Researcher: A glutamine on one helix stands out at this site, where the nanobody's framework and CDR3 loop meet the target, a phage tail assembly protein from Aquibium sp. ELW1220.

The target sequence is: MARTVTINLREPIEHDGMVIAEVTVRSPKVRDLRAIDVEAGKDATEFDKGIVMASLLTGIPVEAVEEMGASDFAAVSEAVAGFMQAGAAPSSGAA

The starting nanobody is: QVQLQESGGGLVQAGGSLRLSCAASGRSISDYNIGWFRQAPGKEREFVATVSWSDGRTVYADFVKGRFTLSRDNAKNMVYLQMNSLKPEDTAVYYCGAVESPQFLFYRGDRIYWGQGTQVTVSS

Computed backbone of the complex, before any changes:
Amino acid sequence: MARTVTINLREPIEHDGMVIAEVTVRSPKVRDLRAIDVEAGKDATEFDKGIVMASLLTGIPVEAVEEMGASDFAAVSEAVAGFMQAGAAPSSGAA
Amino acid sequence: QVQLQESGGGLVQAGGSLRLSCAASGRSISDYNIGWFRQAPGKEREFVATVSWSDGRTVYADFVKGRFTLSRDNAKNMVYLQMNSLKPEDTAVYYCGAVESPQFLFYRGDRIYWGQGTQVTVSS
Repeated sequence: MARTVTINLREPIEHDGMVIAEVTVRSPKVRDLRAIDVEAGKDATEFDKGIVMASLLTGIPVEAVEEMGASDFAAVSEAVAGFMQAGAAPSSGAA
Repeated sequence: QVQLQESGGGLVQAGGSLRLSCAASGRSISDYNIGWFRQAPGKEREFVATVSWSDGRTVYADFVKGRFTLSRDNAKNMVYLQMNSLKPEDTAVYYCGAVESPQFLFYRGDRIYWGQGTQVTVSS
């Protein structure tokens, strides 16, 4: 079962008339990483890909992710980074 | 580059507590995002908790939320993980890891510096 991280937004957002005060980030799979490249497009910046990844892993539309406070988006991004780094095979110390 | 050394692991009975320490040297911990990870035998390493030096927010995996507390002491160049209400499922080697990334956005290939790990064993 995939692990999750639940993040309480410091700045709640409104989407479709509803207030979103927390988001749940699921652990990405390789399939998700492939989908991000396709959905973000060939000219996407790393920041654009970050928005798409946050949308895919939280279930929140890109439009709503774009309304998040910067520190809330950073927290989501760090949760994703934690999942990505945890999935790497252990080695003798950091690269 | 930063070097990390974990300590504080050991054997504890279920319901007990341990405090893990991550001592950093070579560079200041203020230059890194430092998190805790764990790996149980036969399982992949999994994320436990992190702190962002840019905004001070602590982020916890949901399976430890309310039981584990991450803190830091910049003056001593230390990061701590206080683990309460331990369960046999928490048995693992615990690692601290440090990432030097100014954007905090991650996809693939980010460089992470790992400690050597400390064993935590929780008996029933």

Modeller: Every structure and outcome here is predicted, and no binding has been measured. Numbering runs sequentially along each chain, without an antibody scheme. That glutamine is target Gln85, which initially lies against binder Phe37, Val99 and Ile112.

Researcher: What does R57G+L105F do, in CDR2 and CDR3?

Modeller: The modelled interaction gets weaker, so the starting design remains the incumbent. Binder Arg57 forms a salt bridge with target Asp72 and a hydrogen bond with Ser71, while binder Leu105 only grazes target Glu46. The mutant cannot be placed reliably, but losing the arginine side chain is a plausible cause.

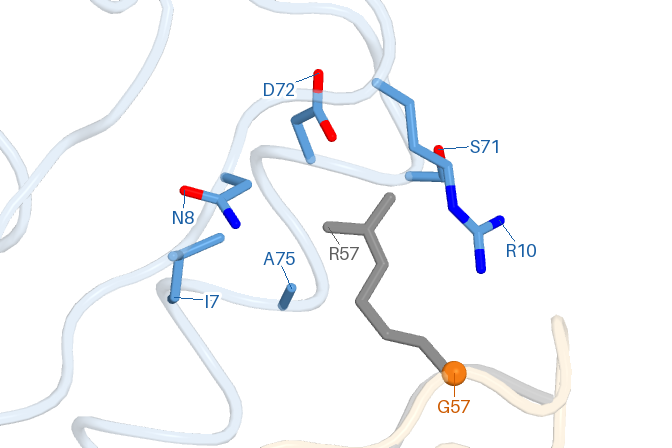
R57G is overlaid on the earlier pose near target Ser71 and Asp72, with the old side chain gray, the new residue orange and target residues blue. Dashes in these pictures mark polar contacts in a single prediction; the description keeps to bonds found in a majority of the models.

Researcher: And V99I+Y107F, both in CDR3?

Modeller: This pair strengthens the modelled interaction and becomes the incumbent. Binder Tyr107 hydrogen-bonds to the backbone of target Glu46 and rests against Lys49 and Gly50; phenylalanine, lacking the hydroxyl, just brushes target Gln85. Binder Ile99 loses valine's packing on that glutamine. Elsewhere, binder Arg57 gains a hydrogen bond to the backbone of target Ser71, but the local contacts don't explain the gain.

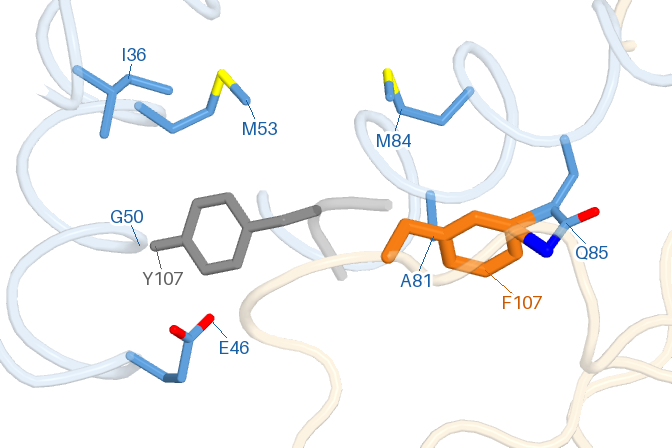
Y107F is shown with target Glu46, Gly50 and Gln85.

Researcher: What about R108Y+G109N, further along that loop?

Modeller: Predicted binding is about the same, and the incumbent stays. Both original residues skim target Gln85. The new tyrosine lies against target Leu33, while the asparagine finds no lasting partner. Binder Asp55 and Phe104 add packing, but Arg57 loses its backbone bond to target Ser71, so gains and losses may cancel.

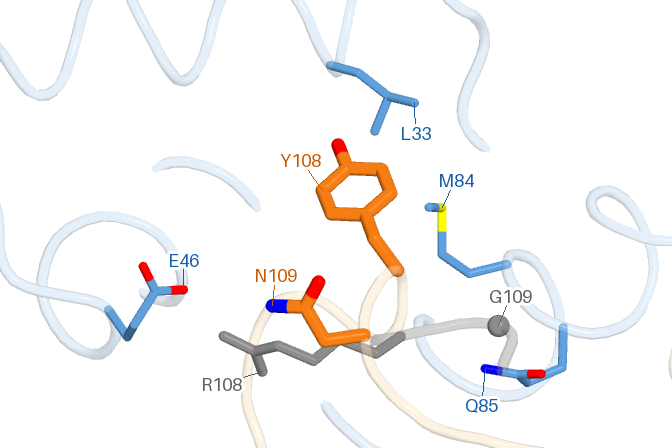
R108Y+G109N appears with target Leu33, Met84 and Gln85.

Researcher: How does S52H+F104R fare, in CDR2 and CDR3?

Modeller: The modelled interaction is far weaker. Binder Ser52 hydrogen-bonds to target Glu78, and binder Phe104 lightly touches target Ser77. Histidine may crowd the serine's spot, or arginine may bring an unwelcome charge, but the mutant has no dependable pose to tell us.

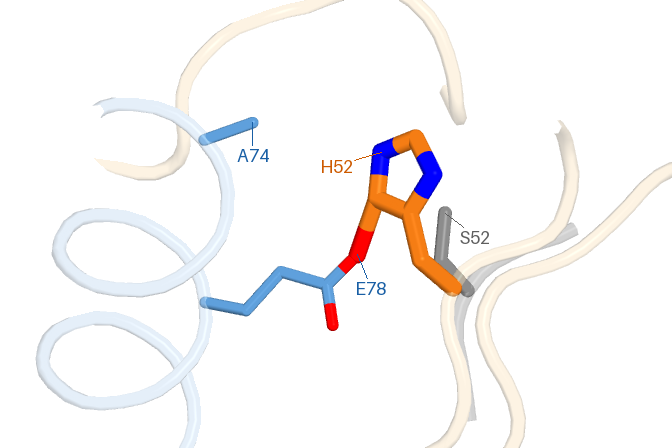
S52H is drawn beside target Ala74 and Glu78.

Researcher: What happens with R57E+G109R?

Modeller: Predicted binding weakens sharply. Besides pairing with target Asp72, binder Arg57 donates hydrogen bonds to the target backbone at Asn8 and Ser71. Glutamate can do neither and would probably repel the aspartate. Binder Gly109 had little contact to lose, though arginine's bulk there could also matter, and the mutant's placement is uncertain.

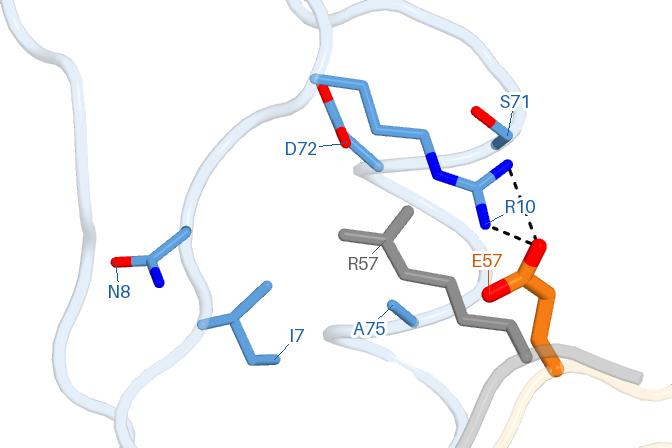
R57E is shown among target Asn8, Arg10, Ser71 and Asp72.

Researcher: And G109N+D110L in CDR3?

Modeller: The modelled interaction gets stronger, and both mutations carry forward. Binder Asp110 has no stable contact, whereas leucine just reaches target Met84, a suitably nonpolar neighbour. Binder Asn109 gives up glycine's glancing touch on target Gln85, and framework Trp114 now packs on that glutamine. Trading a charge for a hydrocarbon may help, but neither mutation is tested alone.

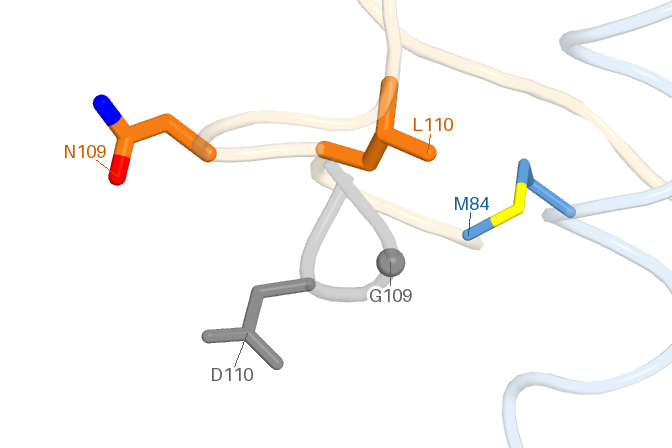
G109N+D110L appears near target Met84, with the old binder overlaid on the new pose.

Researcher: What comes of T50S+Q103L, in CDR2 and CDR3?

Modeller: A weaker modelled interaction. Neither original residue holds the target steadily; the serine merely grazes target Glu78 and the leucine finds no partner. Despite added packing from binder Phe104 and Leu110, framework Phe47 loses target Phe83 and framework Trp114 loses target Gln85, suggesting an indirect cost.

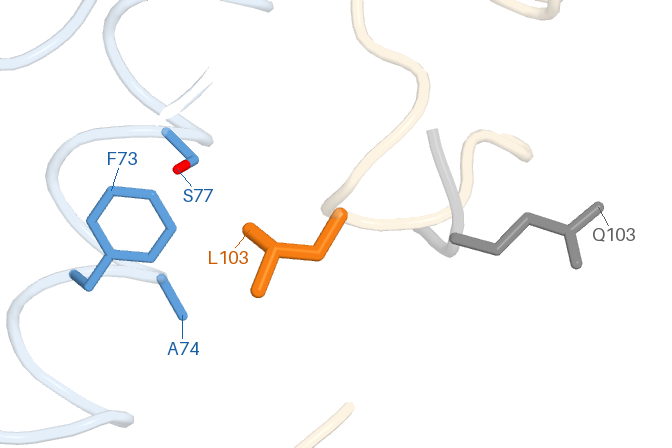
Q103L is drawn with target Phe73, Ala74 and Ser77, the old binder superimposed on the new pose.

Researcher: Suppose CDR3 takes two tyrosines, L105Y+F106Y?

Modeller: The modelled interaction is essentially unchanged, so neither is kept. Binder position 105 loses its packing on target Ser77, while the ring at 106 moves from target Gly50 and Phe73 to Ile36 and Met53. It may simply exchange one nonpolar patch for another.

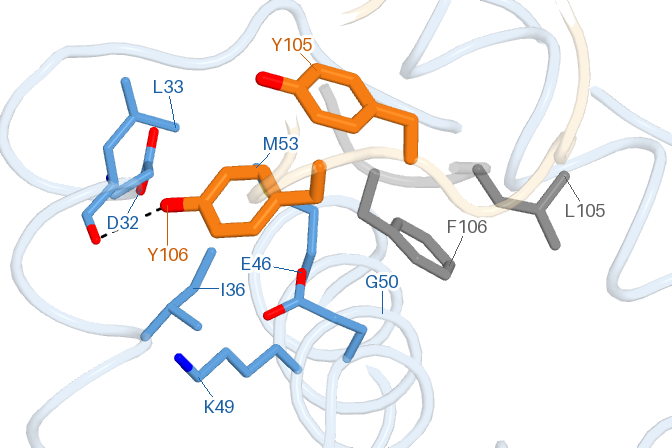
L105Y+F106Y is shown with target Ile36, Gly50 and Met53.

Researcher: How about V59T+F107M, in CDR2 and CDR3?

Modeller: That weakens predicted binding. Binder Val59 sits on target Ala75 and Ala79, a nonpolar surface, while the more polar threonine makes only faint contact. In the incumbent, binder Phe107 has settled against target Leu33, Met53 and Met84; methionine merely brushes target Glu46. Either loss of hydrophobic packing could be responsible.

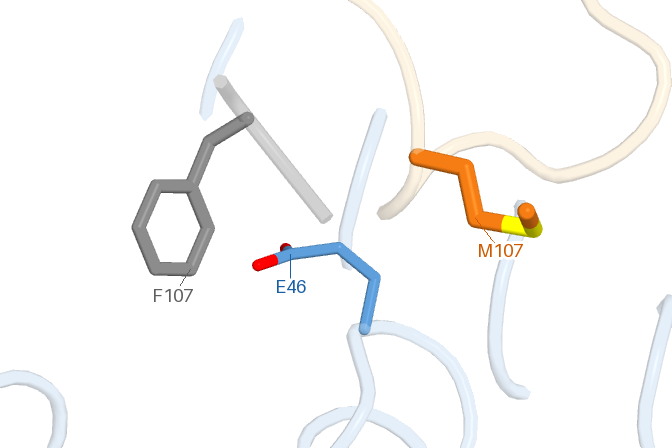
F107M appears beside target Glu46, with the old binder laid over the new pose.

Researcher: What does G97R+F106I do within CDR3?

Modeller: The modelled interaction weakens. Binder Arg97 hydrogen-bonds to target Gln85, which glycine scarcely reached, and binder Ile106 meets target Met53 and Val80 instead of Gly50 and Phe73. The pose shifts, however, and binder Arg45, Phe47 and Ile99 lose contacts with target Ala86, Phe83 and Gln85 respectively, which may outweigh the additions.

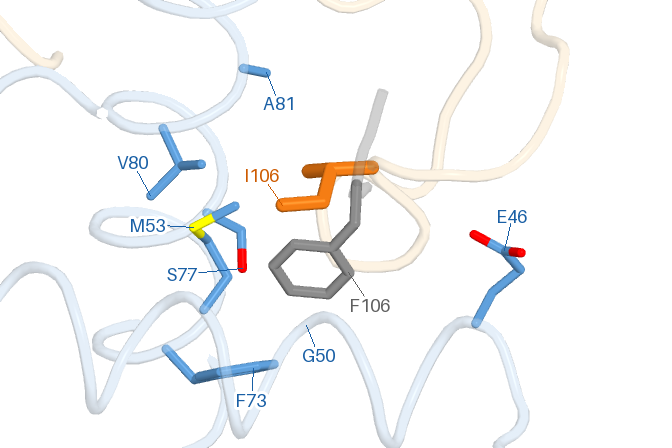
F106I is shown among target Gly50, Met53, Phe73 and Val80.

Researcher: And V51A+G97E, in CDR2 and CDR3?

Modeller: Much weaker, according to the prediction. Binder Val51 and Gly97 only skim target Glu78 and Gln85 respectively, and the mutant has no reliable pose, so contacts explain little. Alanine might undermine support for CDR2, or glutamate might fit poorly at the base of CDR3.

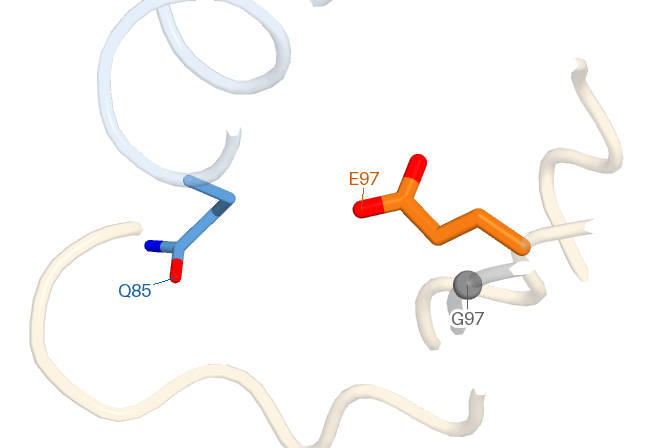
G97E is drawn next to target Gln85.

Researcher: What about W53K+I112G, in the same two loops?

Modeller: The modelled interaction strengthens, making this mutant the incumbent. Binder Trp53 hardly touches target Glu78, and lysine has no steady partner. Glycine at binder position 112 keeps only a trace of isoleucine's packing on target Gln85, and framework Arg45 loses its backbone bond to target Ala88. These losses don't account for the improvement.

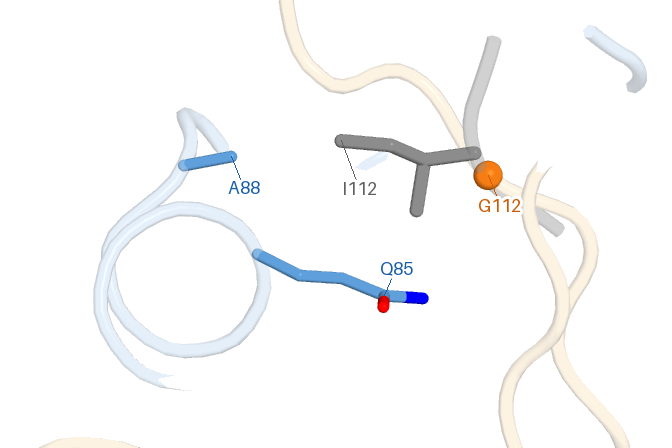
I112G appears with target Gln85 and Ala88.

Researcher: How does T50R+R111V turn out, in CDR2 and CDR3?

Modeller: Predicted binding gets weaker. Binder Arg50 forms a salt bridge with target Glu78, which threonine only grazed, and binder position 111 has no steady contact either way. Meanwhile binder Arg57 loses its backbone bond to target Ser71, and binder Val59 leaves target Ala79. The new charge pair may come at its neighbours' expense.

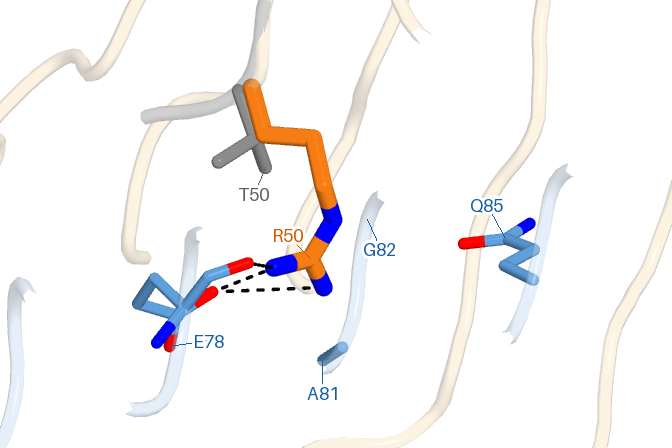
T50R is shown with target Glu78, Ala81 and Gly82.

Researcher: What follows from R57K+G97S?

Modeller: The interaction weakens in the model. Lysine keeps the positive charge but only brushes target Arg10, Ser71 and Ala75, without arginine's hydrogen bonds or salt bridge. Binder Asp55 also loses its bonds to target Arg10 and Ser71, although binder Ser97 gains one to target Gln85. This suggests that arginine's broad guanidinium group offers more than charge.

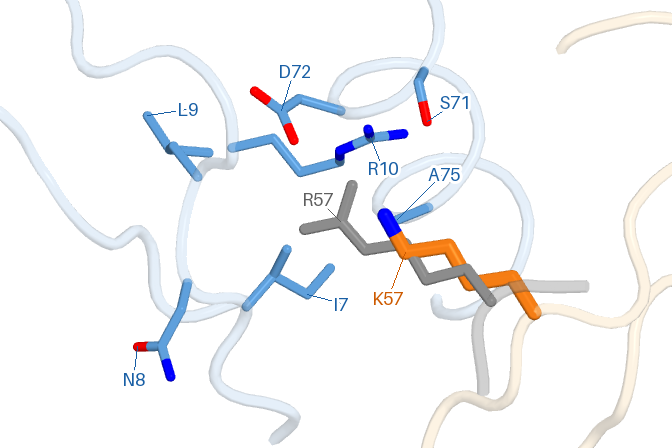
R57K is drawn among target Arg10, Ser71, Asp72 and Ala75.

Researcher: And two leucines in CDR3, I99L+F104L?

Modeller: They give a weaker modelled interaction. Binder Leu99 rests on target Gln85 as isoleucine now does, and binder Leu104 packs against target Phe47, which phenylalanine only skimmed. The contacts offer no clear reason for the decline.

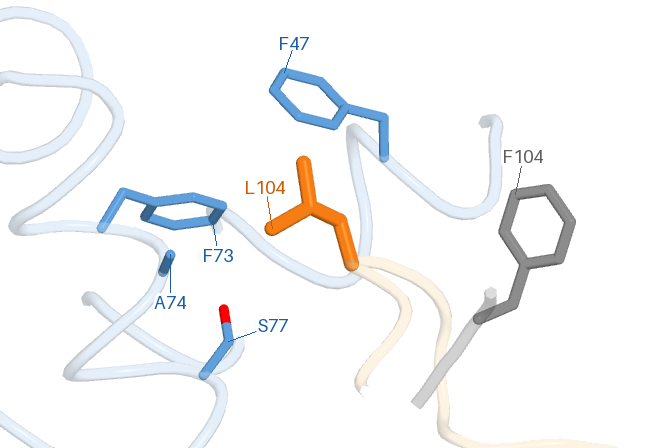
F104L appears near target Phe47 and Phe73, with the old binder overlaid on the new pose.

Researcher: What does R57Y+I99V do?

Modeller: The modelled interaction becomes far weaker. Tyrosine preserves packing on target Arg10 and Ala75 but loses the salt bridge to Asp72 and the hydrogen bonds to Asn8 and Ser71. Binder Val99 still lies against target Gln85, so the missing polar network is the likelier cause.

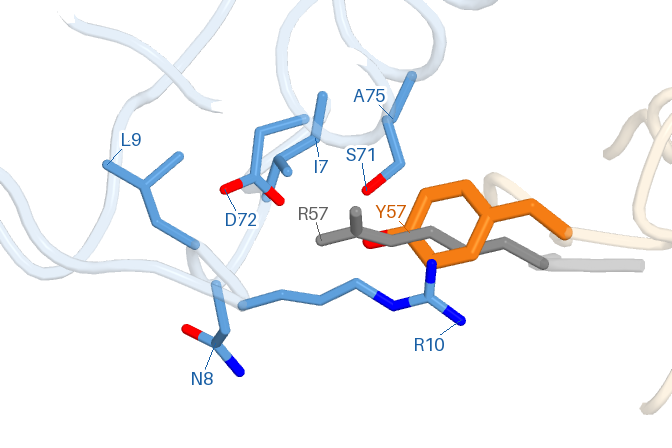
R57Y is shown with target Asn8, Arg10, Ser71, Asp72 and Ala75.

Researcher: Which design is best overall?

Modeller: The one carrying W53K+V99I+Y107F+G109N+D110L+I112G. Its modelled interaction is far stronger than the starting design's, and its interface is predicted with moderate confidence.

Its sequence is: QVQLQESGGGLVQAGGSLRLSCAASGRSISDYNIGWFRQAPGKEREFVATVSKSDGRTVYADFVKGRFTLSRDNAKNMVYLQMNSLKPEDTAVYYCGAIESPQFLFFRNLRGYWGQGTQVTVSS

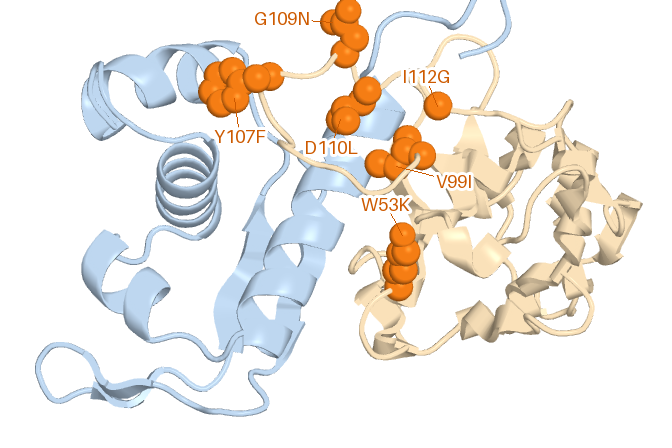
The whole final complex shows the target in pale blue and the binder in pale orange, with side chains that differ from the start as orange spheres.

Researcher: So what does this target want from a binder?

Modeller: The predictions favor arginine at binder position 57, bonding to target Asn8, Ser71 and Asp72, with binder Asp55 pairing with target Arg10. They also favor a nonpolar Val59 over target Ala75 and Ala79. In CDR3, hydrophobic side chains fit: Ile99 on target Gln85, an aromatic ring at 106 by target Met53, and Leu110 on target Met84 and Gln85.

The unmutated framework contributes too. Its aromatic Phe37, Phe47 and Trp114 cover the target helix from Gly82 to Ala86, its Asp62 bonds to target Thr4 and Thr6, and its Glu46 pairs with target Arg3.

The predictions disfavor replacing binder Arg57, even with lysine, adding a side chain at Gly97, or putting bulkier residues at binder positions 50 and 52 near target Glu78. Because the mutations come in pairs, each of these preferences is an inference, and a new bond can accompany weaker predicted binding when established contacts slip.